Mutations in a minibinder against an Arsenophonus spore coat protein U domain-containing protein

The target is a spore coat protein U domain-containing protein from Arsenophonus.

Target sequence: MIVEFLVIWRRWNFQLLTIAYLLTTGFSANATTCNLMNKLTKRPLLMEVTQPYSADNPMAGVLYKMVFSADGKYDYHILNNGKQYHGKYRYRLVEPNIGVINAQEEFEGQATHYTITLLCGNEHSGVYFYQQSKGIGGQRVNIGRYYIDK

Starting binder sequence: MSLKREFFNLMMEAVEVFRAIEKSKDGKEKKRLFKRYNELNQEMLKVMKKFEDNGEVDDDEQVDEDVLAE

Co-folded model of the target and the binder:
């Protein structure tokens, strides 16, 4: 369960953060902080695939816009070609600056399961990490940037 | 250490490497960092494959049956 995983992760990170905190207390006191939204329903996310182009990342440079609804559904479209997709999601803040989206959709006739982890860099943007556990192309991971659209 | 924790640790390291790539202004440093990033990606894929081979299901990847039934 993600809660148990995050609890174990928090204990490990707490110990590591305690050591790093003692070594970097001055930096932590002046660190730039940001908070992610509690709900994704207010603003669309612009997503950019920024991992370098390769045979394993043919989508490099692709932009897509994700819109999340209160009923647990989402839609996105690929800005480069206008294709639209939809699915079901859940969103949780696991830390004020780390949010997790669990998603399911049917993509071209195949069940697709993935997780997007948002790690904010400032109030309006940050890094996301994509991990696909099931779907076309099998298991995949990639990284990119997201922007909170106005 | 569980496979889920191993994956999350690798993911966090990959994020830090990615952030370092974005800040770097030195092409040789960027090349080294991209190599490291690719290594981390391959390690994460290995962990995901182990997770699948063990038949483990990540609760966060499962959608509640009630939600799917509606």
């Amino acid at each position: 369960m993600i809660v148990e995983f995050l609890v174990i992760w928090r204990r490990w990170n707490f110990q590591l953060l305690t050591i790093a905190y003692l070594l970097t207390t001055g930096f932590s006191a002046n660190a730039t902080t940001c908070n992610l939204m509690n709900k994704l329903t207010k603003r669309p996310l612009l997503m950019e695939v920024t991992q370098p182009y390769s045979a394993d990342n043919p989508m490099a440079g692709v932009l897509y816009k994700m819109v999340f609804s209160a009923d647990g559904k989402y839609d996105y479209h690929i800005l480069n070609n206008g294709k639209q997709y939809h699915g079901k999601y859940r969103y949780r803040l696991v830390e004020p600056n780390i949010g997790v989206i669990n998603a399911q959709e049917e993509f071209e006739g195949q069940a697709t399961h993935y997780t997007i982890t948002l790690l904010c860099g400032n109030e309006h943007s940050g890094v996301y990490f994509y991990q696909q556990s099931k779907g076309i192309g099998g298991q995949r991971v990639n990284i990119g940037r997201y922007y909170i659209d106005k | 250490m569980s496979l889920k924790r191993e994956f999350f640790n690798l993911m966090m390291e990959a994020v830090e490497v990615f952030r370092a790539i974005e800040k770097s202004k030195d092409g040789k440093e960027k090349k080294r960092l991209f190599k490291r990033y690719n290594e981390l990606n391959q390690e994460m894929l290995k962990v995901m494959k182990k997770f699948e081979d063990n038949g483990e299901v990540d609760d966060d990847e499962q959608v509640d049956e009630d939600v799917l039934a509606e």

All structures and effects on binding here are computed predictions, not measurements.

What does F8V do, given that the binder's Phe8, in helix 1, has no lasting contact with the target? The variant comes out far behind in the prediction and is dropped. It cannot be placed reliably on the target. Contacts do not explain this, though the ring may support the binder's own fold.

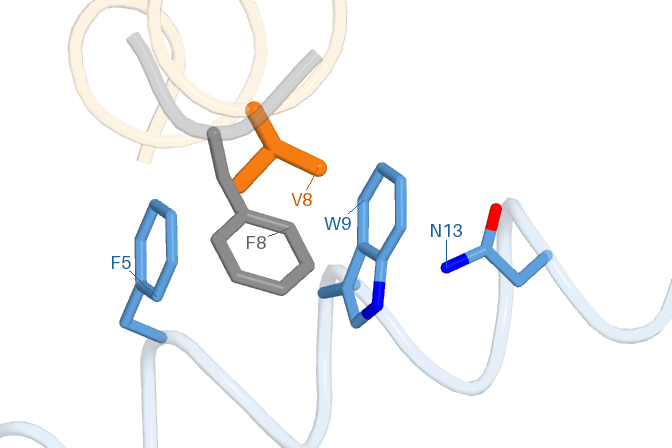
F8V is shown near target Phe5, Trp9 and Asn13, with the old side chain gray, the new one orange and target residues blue. Here and below, any dashes link polar atoms that lie close in one sampled model; a bond that most other predictions lack is treated as absent in the text.

How does L45V fare in helix 2, where Leu45 rests against target Arg140 and Val141? It falls far behind, so the starting sequence remains the working design. No dependable binding position emerges. Valine is shorter and less suited to helices, so it may fail to reach this patch or unsettle helix 2.

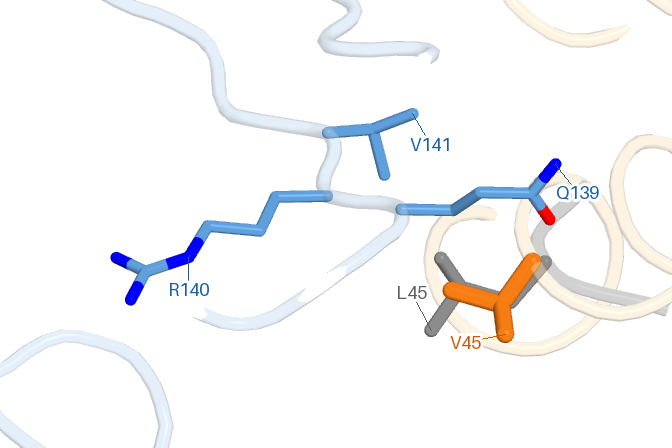
L45V is shown with target Gln139, Arg140 and Val141.

What follows from D60L in helix 3, where Asp60 makes no consistent target contact? The prediction puts it far ahead, and it becomes the working design. The binder shifts, with Leu60 lying against target Ser133 and forming a backbone hydrogen bond with target Gln131. Binder Glu61 gains a hydrogen bond to target Asn102, while binder Val63 leaves target Gln104. Replacing a charge that is costly to bury probably lets helix 3 settle against the target's strands.

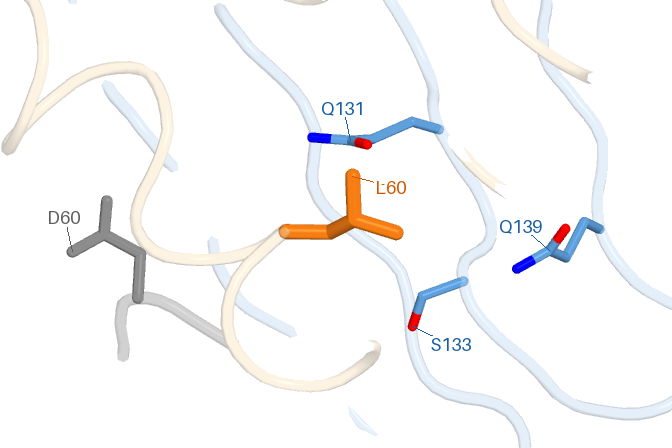
D60L is shown with target Gln131, Ser133 and Gln139.

Does E22W matter, when Glu22 in helix 1 forms a salt bridge with target Arg145? The result is about level, and glutamate stays. Tryptophan lies against the same arginine, so contact with the ring may make up for the lost charge pair.

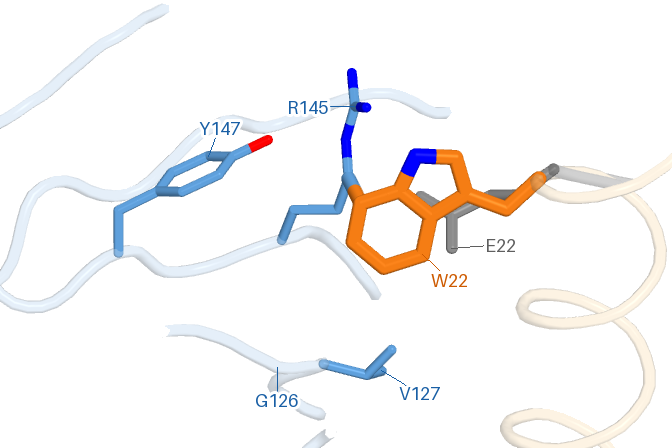
E22W is shown with target Val127, Arg145 and Tyr147.

What about M48F + E65K? Met48 in helix 2 touches target Gln139 and shares a backbone hydrogen bond with it, while Glu65 in helix 3 meets target Val94 and pairs with target Arg92. The variant lands far behind and is set aside. Its placement on the target is uncertain. A rigid ring may crowd position 48, or lysine may repel Arg92, but the trial cannot separate these effects.

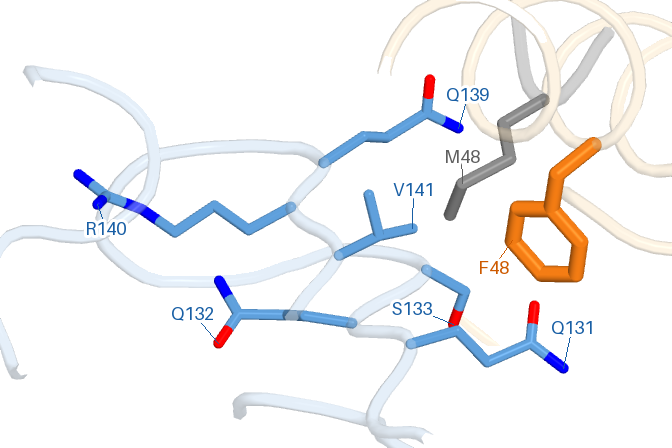
M48F is shown with target Gln131, Gln139 and Val141.

How does helix 3 respond to D64L + E65I? Asp64 touches target Val100 and hydrogen-bonds to target Thr117, and Glu65 has its salt bridge to target Arg92. This pair comes out ahead in the prediction and is carried forward. The binder moves again, setting Leu64 against Thr117 and Ile65 against Arg92. Binder Val15 replaces Met12 beside target Leu119, and binder Met44 reaches target Val141. Nonpolar side chains may suit the threonine's methyl group and the arginine's carbon stem, although neither mutation can be credited alone.

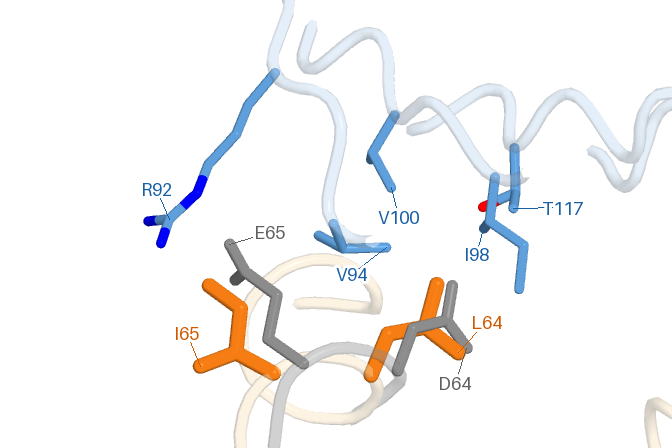
D64L + E65I is shown with target Arg92, Val94, Val100 and Thr117.

What is the effect of A14W in helix 1, where Ala14 only grazes target Ile143? The variant trails by a wide margin, and alanine is kept. No convincing complex is predicted, plausibly because the gap is too narrow for tryptophan.

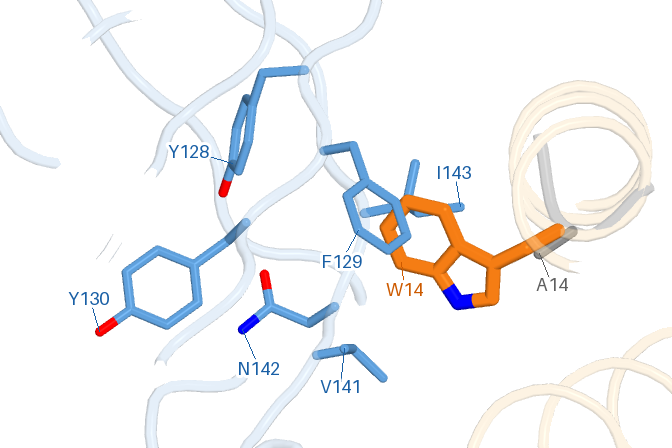
A14W is shown with target Phe129, Val141 and Ile143.

Where does F18L stand, given that Phe18 in helix 1 sits against target Thr50, Val127, Ile143 and Gly144? It finishes far behind and is not adopted. The binder shifts, and leucine loses Thr50 while retaining the other partners. A broad ring seems necessary to span this patch.

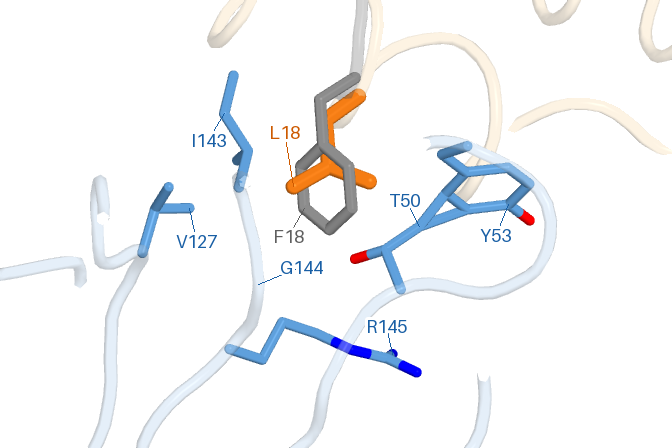
F18L is shown with target Thr50, Val127, Ile143 and Gly144.

What happens with V15I + E16D in helix 1, where Val15 touches target Leu119 and Glu16 has no regular partner on the target? The prediction hardly changes, and neither mutation is kept. Ile15 reaches target Ile143 as well as Leu119, Asp16 stays clear of the target, and binder Gln42 loses its hydrogen bond to target Asp56. Small gains and losses may cancel.

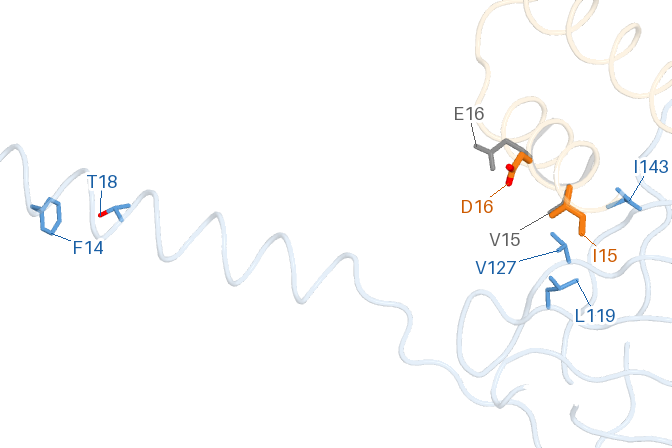
V15I + E16D is shown with target Leu119, Val127 and Ile143.

How does D58F compare, when Asp58 in a binder loop has a backbone hydrogen bond with target Gln131? It moves ahead and joins the working design. Phe58 now leans on Gln131, while binder Leu60 loses touch with target Thr115. The ring probably covers the glutamine's side chain better than a small charged group can.

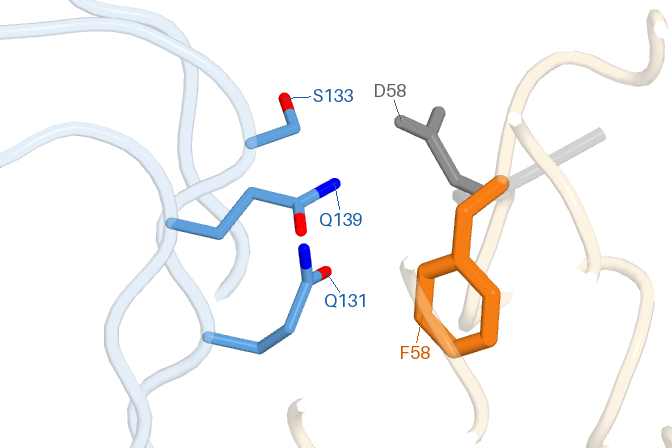
D58F is shown with target Gln131, Ser133 and Gln139.

What does L60F + I65L bring to helix 3, where Leu60 now meets target Phe129 and Gln131, and Ile65 meets target Arg92 and Val94? The two designs roughly tie, so the working design stands. Phe60 keeps Phe129 and trades Gln131 for target Thr117, which binder Met11 no longer touches. Leu65 has the same partners as isoleucine. Both positions appear to tolerate different hydrophobic shapes.

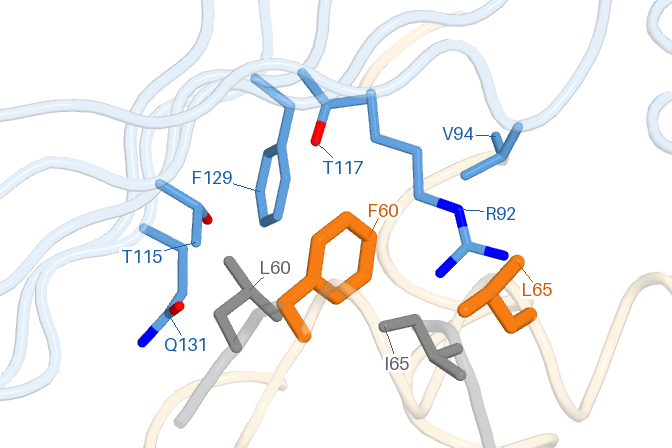
L60F + I65L is shown with target Arg92, Val94, Thr117 and Phe129.

Does F34I alter the prediction, with Phe34 in helix 2 lying on target Gln51 and Pro52? It comes out about even and is not retained. Ile34 contacts target Tyr53 instead, and binder Tyr37 loses its hydrogen bond to target Asn142. This target loop may offer more than one resting place for a nonpolar group.

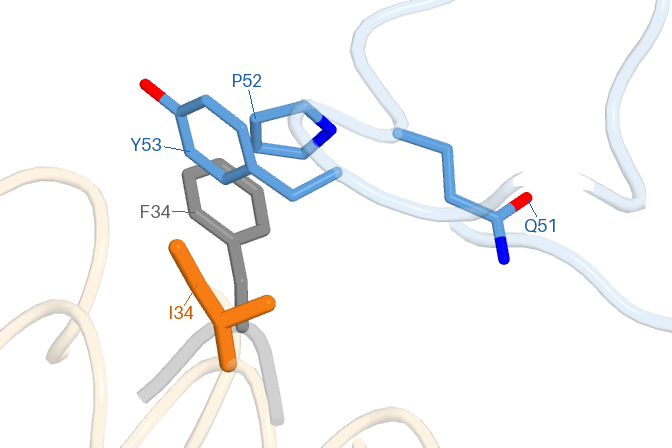
F34I is shown with target Gln51, Pro52 and Tyr53.

What comes of F58Y + E61D? The loop's Phe58 covers target Gln131, while Glu61 in helix 3 forms a salt bridge with target Arg92, touches target Val100 and hydrogen-bonds to target Asn102. The pair comes out behind and is discarded. Tyr58 still meets Gln131, and Asp61 adds a salt bridge to target Arg90 but loses Asn102. The shorter acid or the added hydroxyl could be responsible; an extra salt bridge does not guarantee better predicted binding.

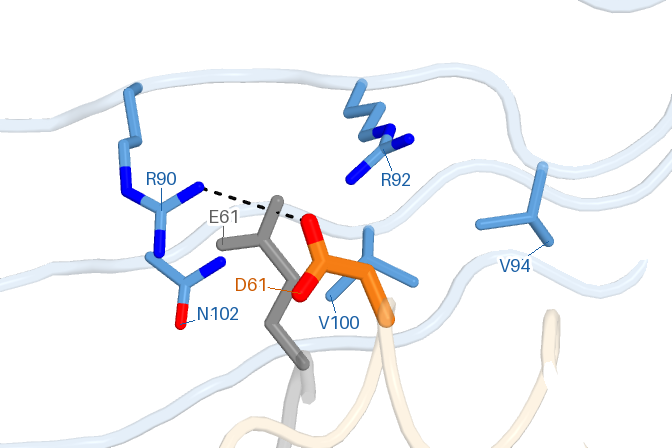
E61D is shown with target Arg90, Arg92, Val100 and Asn102.

How does F18Y fare, adding a hydroxyl to the helix 1 ring that contacts target Thr50, Val127, Ile143 and Gly144? It runs level with the working design, which keeps phenylalanine. Tyrosine preserves all these contacts, supporting the idea that the ring is what leucine lacks here.

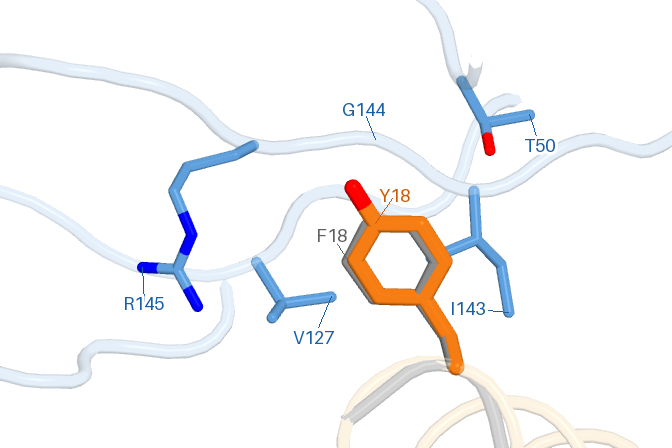
F18Y is shown with target Thr50, Val127, Ile143 and Gly144.

What does F7V + L60T do, when Phe7 in helix 1 and Leu60 in helix 3 both touch target Phe129, and Leu60 also meets target Gln131? The prediction places it behind, and both mutations are left out. Val7 merely brushes Gln131, while Thr60 hydrogen-bonds to target Thr115 and Gln131. Neither reaches Phe129, so lost hydrophobic cover is a likely cause, though each mutation's share is unknown.

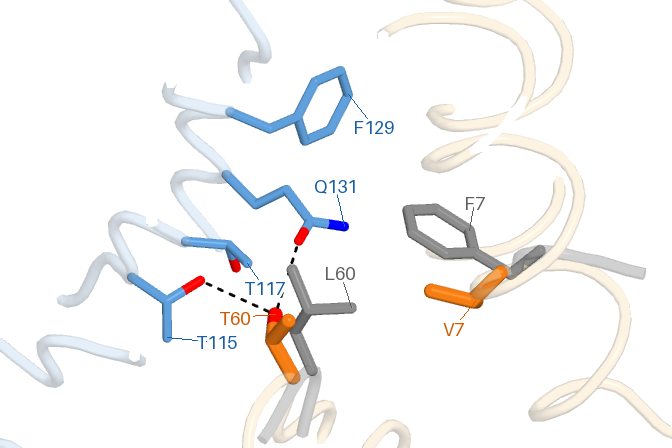
F7V + L60T is shown with target Thr115, Phe129 and Gln131.

Where does E52V + A69K land, given that Glu52 in helix 2 just skims target Gln139 and Ala69 in helix 3 has no persistent target contact? It is neither clearly ahead nor behind, and is passed over. Val52 remains marginal and Lys69 finds no stable partner, suggesting that both contribute little to the interface.

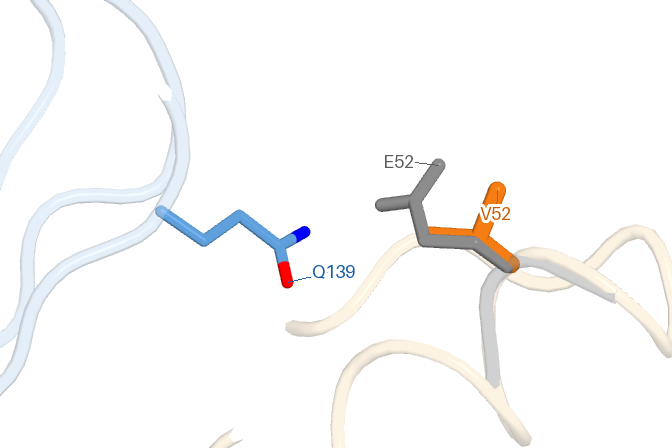
E52V is shown with target Gln139.

What results from E22S + E52R, which replaces the helix 1 glutamate paired with target Arg145 and the helix 2 glutamate near target Gln139? The prediction is essentially unchanged, and the working design stays. Ser22 hydrogen-bonds to Arg145, and Arg52 to Gln139. As with E22W, the salt bridge appears replaceable.

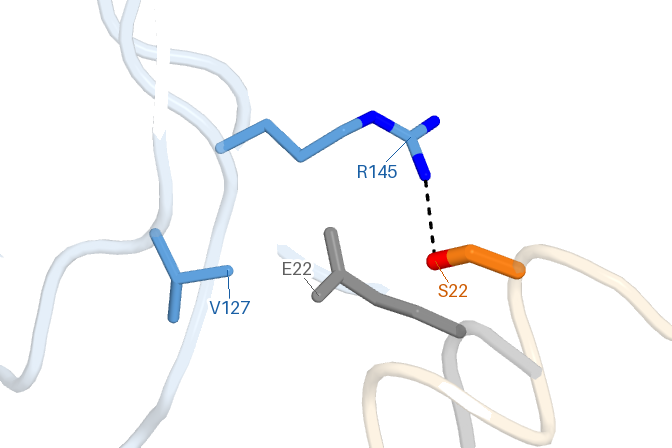
E22S is shown with target Val127 and Arg145.

The best design overall carries D58F + D60L + D64L + E65I and comes out far ahead of the start, with a confidently predicted interface.

Final binder sequence: MSLKREFFNLMMEAVEVFRAIEKSKDGKEKKRLFKRYNELNQEMLKVMKKFEDNGEVFDLEQVLIDVLAE

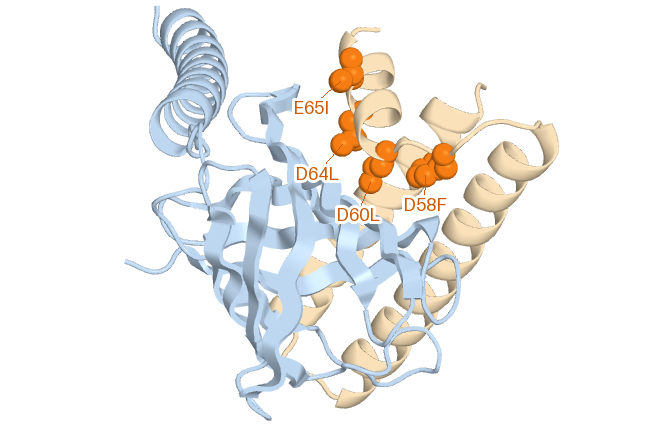
The final complex is shown with the target pale blue, the binder pale orange and side chains that differ from the start as orange spheres.

The predictions favor a binder that covers the target's strands with nonpolar side chains. An aromatic ring at binder position 18 spans target Thr50, Val127 and Ile143, and leucine at binder position 45 fits against target Arg140 and Val141. Binder Phe7, Met11, Met44 and Leu60 gather around target Phe129, with leucine at 60 giving the largest predicted gain. Phenylalanine at 58 is favored beside target Gln131, as are hydrophobic residues at 64 and 65, tested together. Binder Glu61 supplies polar links to target Arg92 and Asn102, while binder positions 22, 34 and 52 appear more forgiving.

In the binder, the predictions argue against great bulk at 14, valine at 8 or 45, and leucine at 18. They also disfavor M48F + E65K, F58Y + E61D and F7V + L60T, each judged only as a pair.